Target, an acyl-CoA thioesterase from Alphaproteobacteria: MTQVPFIHSRHIKWGDTDAALIAYTVRFFDYCMEAIEDWFREVCETDWYVLNMDRKTGTPFVNVNMDFFAPLTPRHRLNTHVLIEKLGTASLSFCLKGMRSDDVQAFEARFTCCFVNNQKMTPLSIPDDIRQKIEGYIQSGGGV

Starting nanobody (VHH): EVQLVESGGGLVQAGGSLRLSCVASGITSNLNALAWYRQPPGNERDWVATIIFEITNYADSVKGRFTVSRDNAKNTLYLQMNSLEPEDTATYYCWDMERDIWGQGTLVTVSS

The predicted pose of the binder on its target:
């Protein structure tokens, strides 16, 4: 059974840092995208490659908001908690909470994607198999 | 709270034109994924057009006659409808895909 809420864990590497010796701001975007991709794999039993190549389904992100609370350094492991803020007809909104290994929250972000037929870029209702898995995740405590 | 209000519907003769507007209020960010749908009398709601960022797409039945556009400064989605046919008679709805919010619709009646 997948842990709920799903937590994506990674080290903060030297290469992530800038001249201030903390993680460069653009890297926070990458951390969030990594967490969402692995969330799809673990919770929805799919990924962006399979969706796009095998199911003609795109999930373009149409809005991102991020608040930064504390720095990330290579002394830290980042634990990104992946919560579902809203499950719409064709949209999926994530709430991502980046927790440092010392229990300080480093960031909070909201990512919203829309499901589309990726050949026409037309609206696509979230496929029933994926919707059921998301609903199960929310019911198990993965919702905001 | 975000609300969508359509306007610009009415009675028009076949071959005529109308421009529909959908104004969003209560928004705190851009409108990036929007669509027009229509519901003919006694029928299900059908997709008409989509605009996601700058990418537009149209149902085959309206290609070349309808144009979707957006004015971000006014938080307004438009549907320019030309060469209207009686089969275009419907209540037209705008949809904010990101927020999963619909307008209440505007009636278009195309007479022979």
């Amino acid at each position: 059974m997948t842990q709920v809420p799903f937590i994506h864990s990674r080290h903060i590497k030297w290469g992530d840092t800038d001249a201030a010796l903390i993680a460069y701001t653009v890297r926070f975007f990458d951390y969030c995208m990594e967490a969402i991709e692995d969330w799809f794999r673990e919770v929805c039993e799919t990924d962006w490659y399979v969706l796009n190549m095998d199911r003609k389904t795109g999930t373009p992100f149409v809005n991102v908001n991020m608040d930064f609370f504390a720095p990330l350094t290579p002394r830290h492991r980042l634990n990104t908690h992946v919560l579902i803020e809203k499950l719409g007809t064709a949209s999926l909104s994530f709430c991502l909470k980046g927790m440092r290994s010392d229990d300080v929250q480093a960031f909070e972000a909201r990512f919203t994607c829309c499901f589309v037929n990726n050949q026409k870029m037309t609206p696509l209702s979230i496929p029933d198999d994926i919707r059921q898995k998301i609903e199960g995740y929310i019911q198990s405590g993965g919702g905001v | 709270e975000v609300q969508l209000v359509e306007s610009g519907g009415g009675l028009v003769q076949a071959g005529g034109s109308l421009r529909l507007s959908c104004v969003a209020s209560g928004i705190t960010s851009n409108l990036n994924a929007l669509a027009w749908y229509r519901q003919p009398p006694g029928n299900e709601r059908d997709w008409v057009a989509t605009i996601i960022f700058e990418i537009t797409n149209y149902a085959d039945s309206v290609k070349g006659r309808f144009t979707v556009s957006r004015d971000n400064a006014k938080n307004t989605l438009y549907l320019q409808m030309n060469s209207l046919e009686p089969e275009d008679t419907a209540t037209y709805y705008c949809w904010d895909m990101e927020r999963d919010i619909w307008g209440q619709g505007t009636l278009v009646t195309v007479s022979s």

The target site combined strand residues, including Val62, Asn63, Lys86, Ser91 and Cys114, with loops at Gly88–Ala90 and Lys120–Pro123. The nanobody's CDR3 hydrogen-bonded along target Lys86–Ser91, CDR1 reached target Val62, and CDR2 and framework Trp47 covered the second loop.

All structures and outcomes were computed from modelled interfaces, not measured. Numbering is sequential along each chain rather than by an antibody scheme, and residues belong to the nanobody unless marked as the target's.

## Mutant 1

F53L/M97L was predicted to be neutral, so the starting sequence remained the working design. Leucine replaced phenylalanine against target Val62. In CDR3, Leu97 lost methionine's contact with target Cys114 but kept target Pro123 and the backbone hydrogen bond to target Ser91.

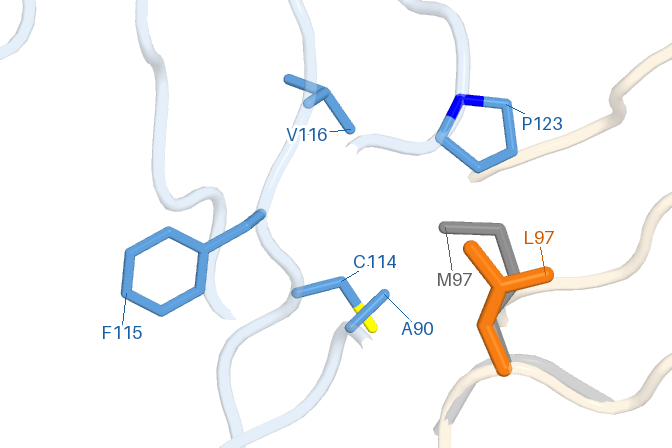
M97L near target Cys114 and Pro123, with the old side chain gray, the new one orange and target residues blue. In every panel, a dashed line is a polar contact in that particular model; the text follows the consensus of the predictions, so the two can differ.

## Mutant 2

W95R/D100E was strongly disfavored by the calculation. Trp95 had packed against target Thr89, Ala90 and Pro123, which arginine only grazed. Glu100 added hydrogen bonds to target Ala90 and Ser91, but Met97 lost its own to the latter. The new polar contacts apparently could not offset these losses.

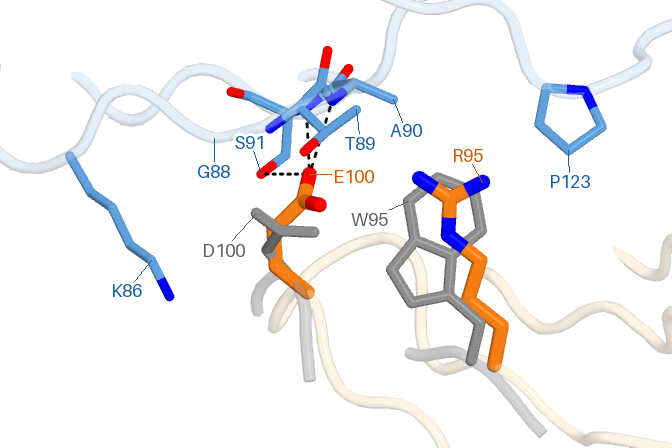
W95R/D100E with target Gly88–Ser91 and Pro123.

## Mutant 3

I52S/D100S ranked far lower and could not be placed reliably on the target. Ile52 had only brushed target Val116 and Met121, whereas Asp100 had hydrogen-bonded to both backbone and side chain of target Thr89. Serine may have been too short to do the same.

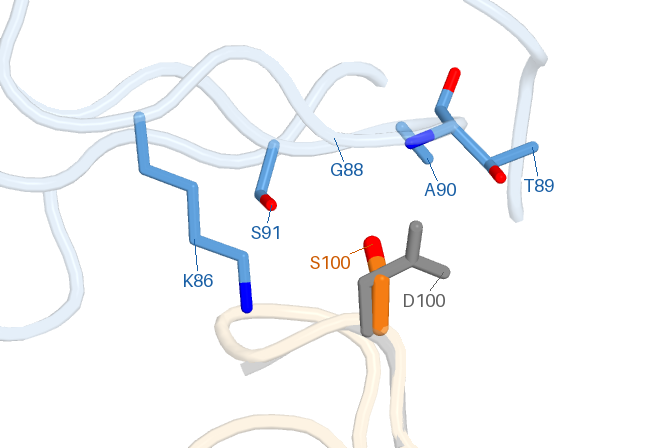
D100S laid onto the earlier design's pose, beside target Gly88–Ser91.

## Mutant 4

L34M/E54S/M97L was predicted to be tolerated, with no gain, and was not kept. Positions 34 in CDR1 and 54 in CDR2 had no consistent target contact before or after. Leu97 again gave up target Cys114 while preserving its other interactions.

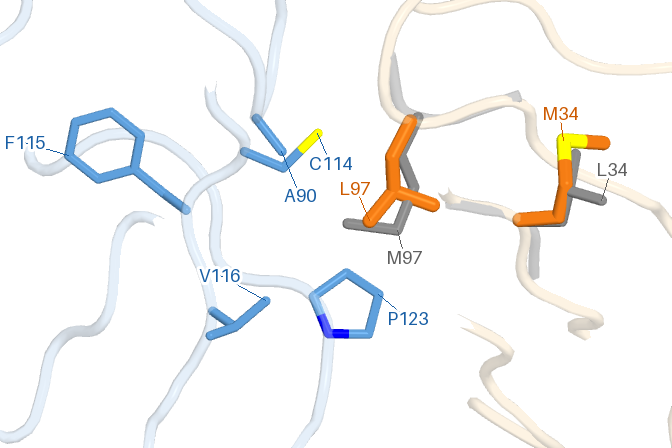
M97L and L34M, with target Cys114, Val116 and Pro123.

## Mutant 5

S29D/N57G ranked higher and became the working design. In CDR1, Asp29 turned a glancing contact with target Asn63 into a hydrogen bond, a natural pairing of carboxylate and amide. Gly57 lost asparagine's bond to the backbone of target Lys120.

Elsewhere, Thr50 traded packing on target Pro123 for a hydrogen bond to the target Met121 backbone, Tyr37 picked up that proline, and Ala33 met target Val62. The nanobody may have settled differently, though neither mutation could be credited alone.

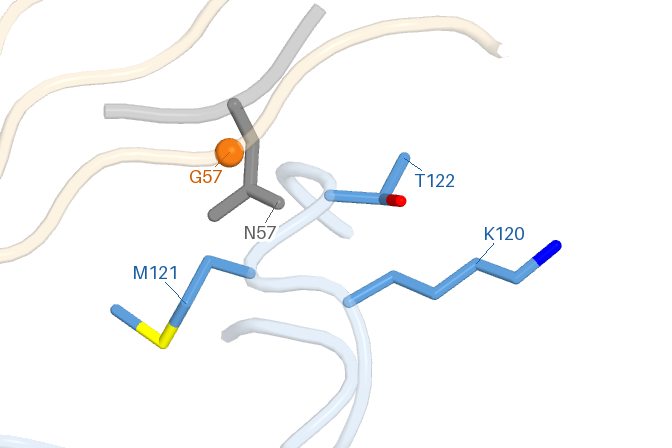
N57G beside target Lys120, Met121 and Thr122.

## Mutant 6

F53L/M97L, repeated on this background, was favored by the calculation and carried forward. Leu53 only skimmed target Phe61 and Val62, and Glu98 lost packing on target Asn63. However, Leu97 now retained target Cys114 and Thr50 regained target Pro123, which may explain why a previously neutral pair helped.

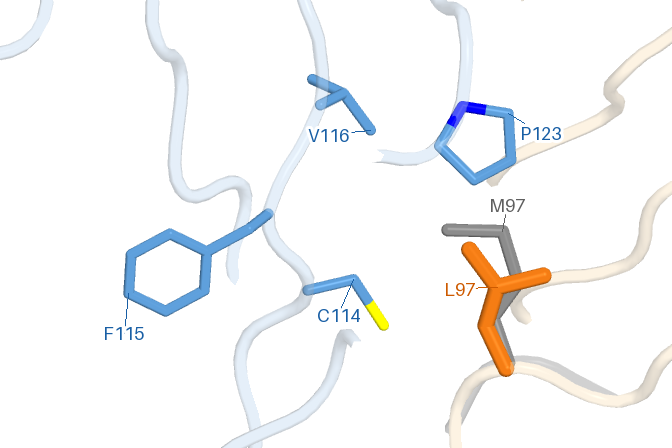
M97L among target Cys114, Phe115, Val116 and Pro123.

## Mutant 7

T50F/W95F was predicted to be severely damaging. Phe50 lay along target Met121–Pro123 but lacked the hydroxyl for threonine's hydrogen bond. Phe95 kept only a faint touch on target Thr89, suggesting that a smaller ring could not cover tryptophan's patch. Trp47, Ile52 and Leu97 also lost packing.

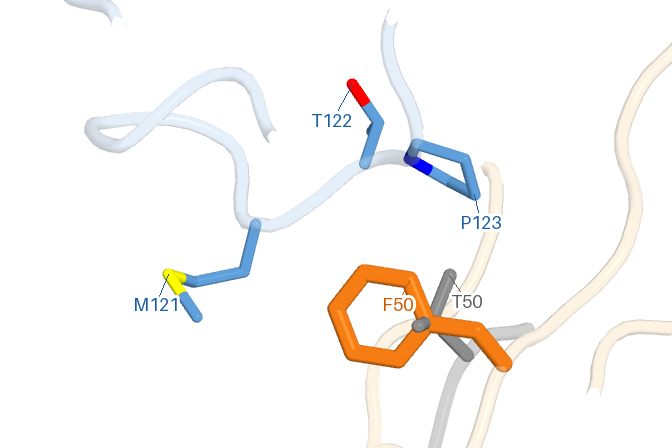
T50F against target Met121, Thr122 and Pro123.

## Mutant 8

L34A/Y58E/L97M ranked lower. Met97 reproduced leucine's contacts, but target Lys120 lost both Trp47's packing and a light touch from position 58. Ala34 stayed off the interface; since this position usually faces the nanobody core, shrinking it may have loosened support for CDR1.

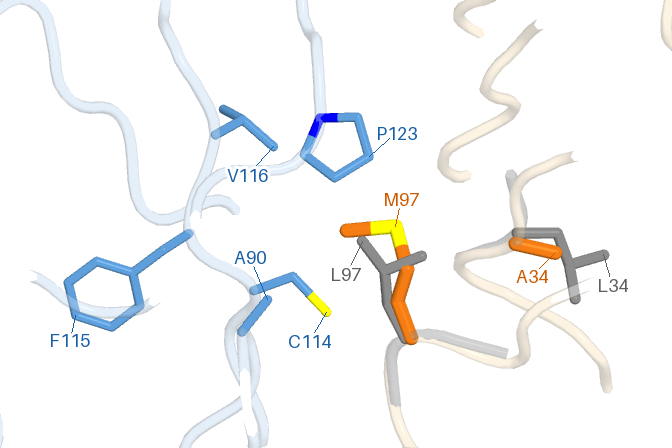
L97M and L34A, with target Cys114, Val116 and Pro123.

## Mutant 9

The calculation disfavored N32H/E98D. His32 bonded to target Asn63 instead of the target Val62 backbone, and Ala33 lost contact with that valine. Asp98 kept its backbone bond to target Ser91 but, being a methylene shorter, apparently could not reach target Val62, Asn63 or Thr112.

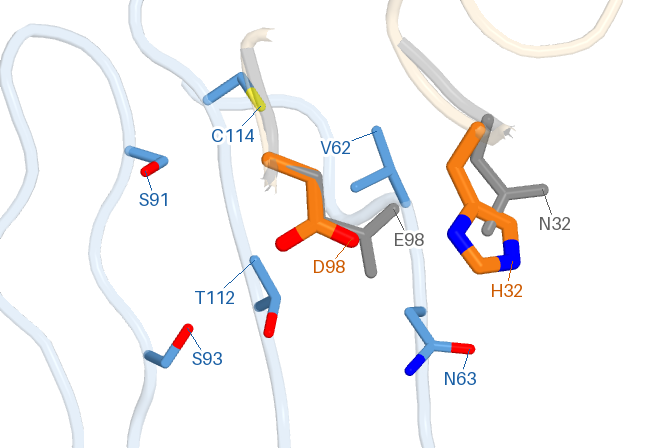
N32H/E98D with target Val62, Asn63, Ser91 and Thr112.

## Mutant 10

L34M/E54S/I55N was predicted to be beneficial and became the working design. Positions 34 and 54 still made no lasting target contact, while Asn55 largely gave up isoleucine's packing on target Met121. The contacts did not explain the gain.

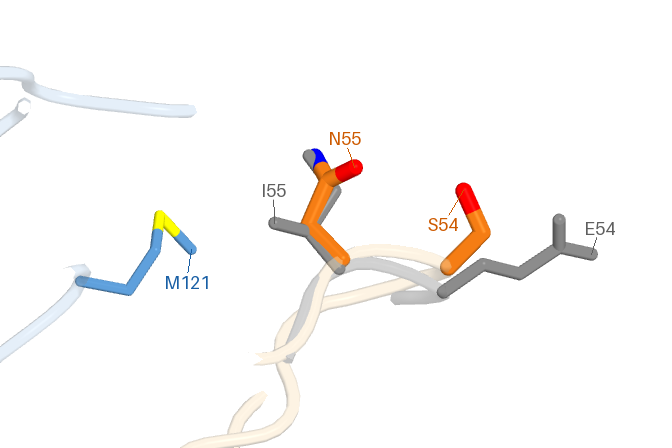
I55N and E54S, with target Met121.

## Mutant 11

A33L/D100Q was predicted to be highly deleterious, and its placement was uncertain. Leucine may have crowded the spot where Ala33 met target Val62, or the longer, neutral glutamine may have disrupted Asp100's bonds to target Thr89.

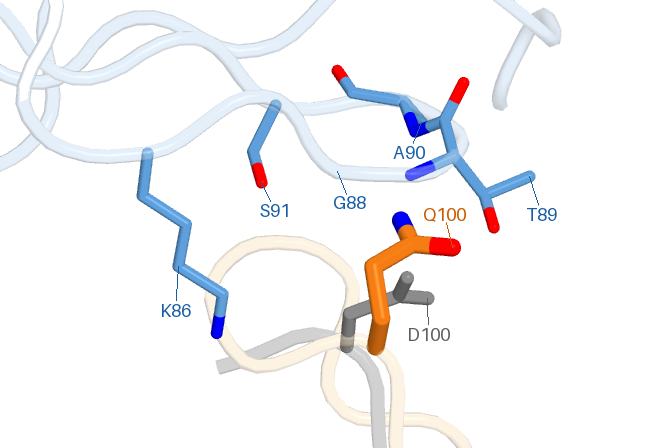
D100Q overlaid on the earlier design's pose, near target Gly88–Ser91.

## Mutant 12

N55F/G57D ranked below the working design. Phe55 hardly engaged target Met121 despite its size, while Asp57 packed against target Lys120 and Met121, which glycine had only brushed. Added contact did not pay, perhaps because glycine's small size or backbone freedom mattered more.

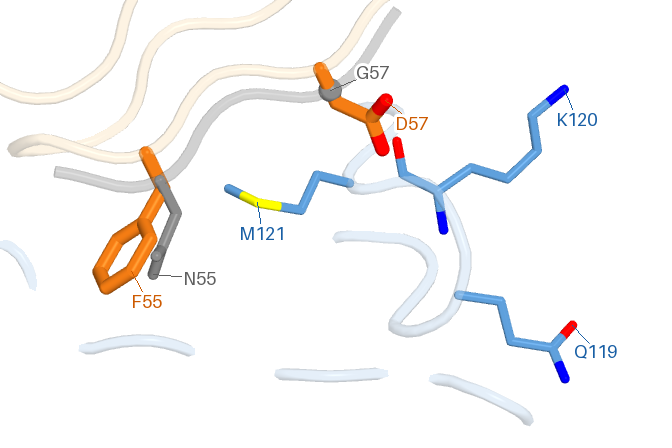
N55F/G57D beside target Gln119, Lys120 and Met121.

## Mutant 13

The calculation strongly disfavored A33T/G57K. Thr33 barely reached target Val62, and neighboring Asn32 lost both its packing and its hydrogen bond there, as though the branched side chain had displaced CDR1. Lys57 packed on target Met121, while Trp47 lost target Lys120.

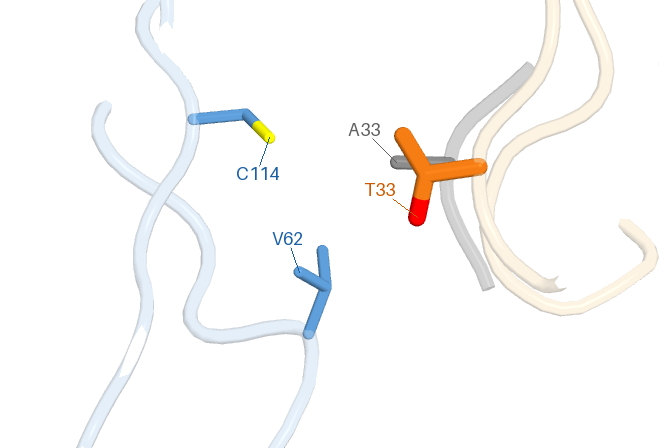
A33T near target Val62 and Cys114.

## Mutant 14

N55R/L97M was predicted to be neutral and was not carried forward. Arg55 gained packing on target Met121, Trp47 lost it on target Lys120, and Met97 matched leucine's contacts. Either aliphatic side chain seemed to suit position 97.

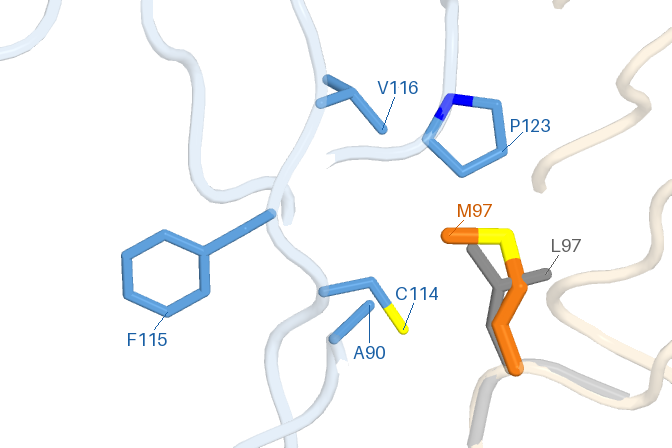
L97M near target Cys114, Val116 and Pro123.

## Mutant 15

L97W/D100Y ranked far lower, with no trustworthy model of the complex. Leu97 had fitted against target Cys114 and Pro123, and Asp100 against target Gly88 and Thr89. Bulky rings at one or both positions plausibly kept CDR3 from its hydrogen-bond partners.

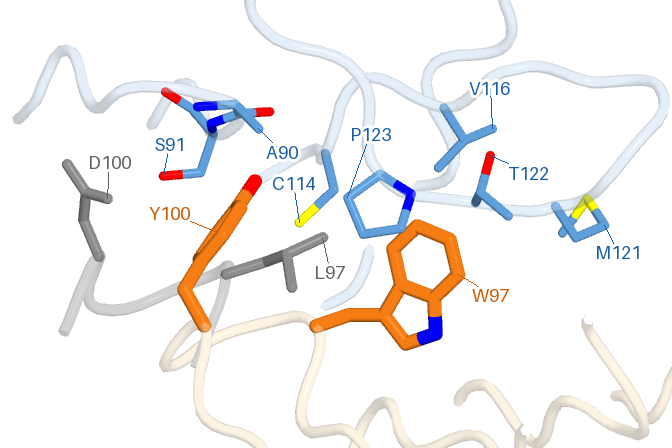
L97W/D100Y placed on the earlier design's pose, with target Ser91, Cys114 and Pro123.

## Mutant 16

A33M/R99D was predicted to be very damaging. Met33 retained target Val62 and added target Cys114, and Asp99 kept the backbone bond to target Lys86, so the contacts offered no clear cause. Crowding at 33 was one possibility, and repulsion from an acid between Glu98 and Asp100 was another.

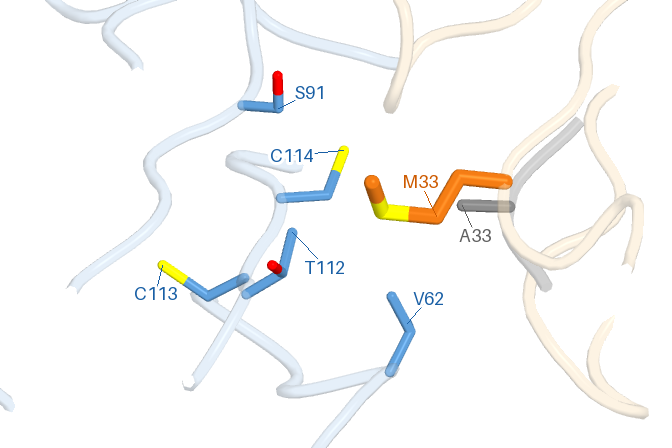
A33M with target Val62, Thr112 and Cys114.

## Mutant 17

Y58R/D100E ranked lower. Arg58, like tyrosine, only grazed target Lys120, which Trp47 no longer packed against. Glu100 added hydrogen bonds to target Ala90 and Ser91, but Trp95 lost target Thr89 and Ala90, suggesting that the longer acid shifted this loop away from the tryptophan.

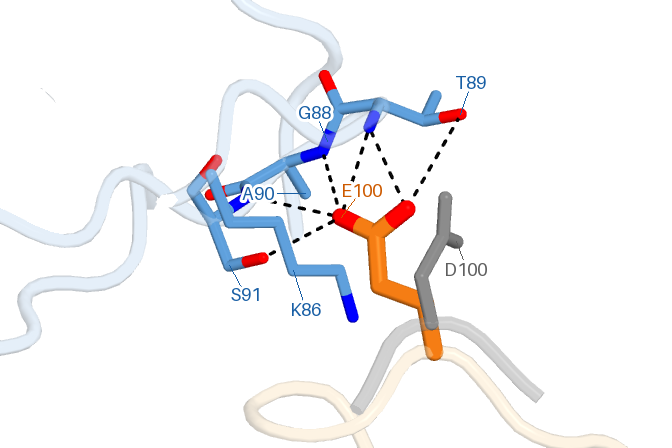
D100E beside target Lys86 and Gly88–Ser91.

## The resulting design

Mutant 10 was the best overall. It carried S29D/L34M/F53L/E54S/I55N/N57G/M97L, ranked far above the start and had a confidently predicted interface.

Final sequence: EVQLVESGGGLVQAGGSLRLSCVASGITDNLNAMAWYRQPPGNERDWVATIILSNTGYADSVKGRFTVSRDNAKNTLYLQMNSLEPEDTATYYCWDLERDIWGQGTLVTVSS

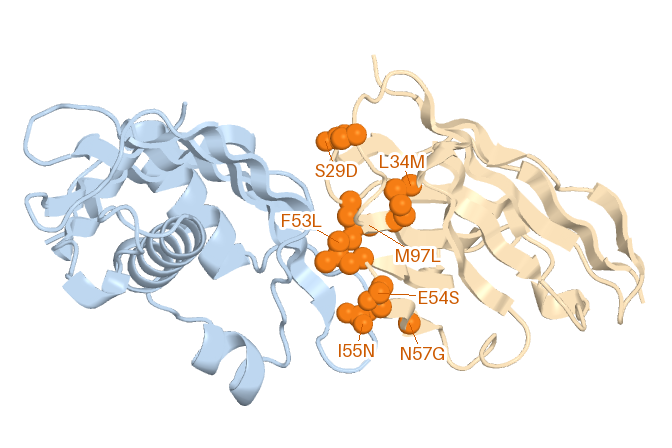
The final complex, with the target pale blue, the nanobody pale orange and side chains changed from the start as orange spheres.

Every mutant combined mutations, so preferences at single positions remain inferences. The predictions favored a CDR3 whose backbone bonded to target Lys86 and Ser91, with the short acid Asp100 at target Thr89 and the longer Glu98 reaching target Asn63 and Thr112. Around target Pro123 they favored aromatic packing from Trp95, Trp47 and Tyr37, leucine or methionine at 97, and the small, polar Thr50 bonding to the target Met121 backbone. At target Val62 and Asn63, they preferred the compact Ala33 alongside hydrogen-bonding Asn32 and Asp29.

Glycine appeared to suit position 57, while 54 and 55 seemed more permissive. By these predictions, the changes to avoid were enlarging Ala33 or Thr50, replacing Trp95 or Asp100, and shortening Glu98, even when the mutant gained new contacts.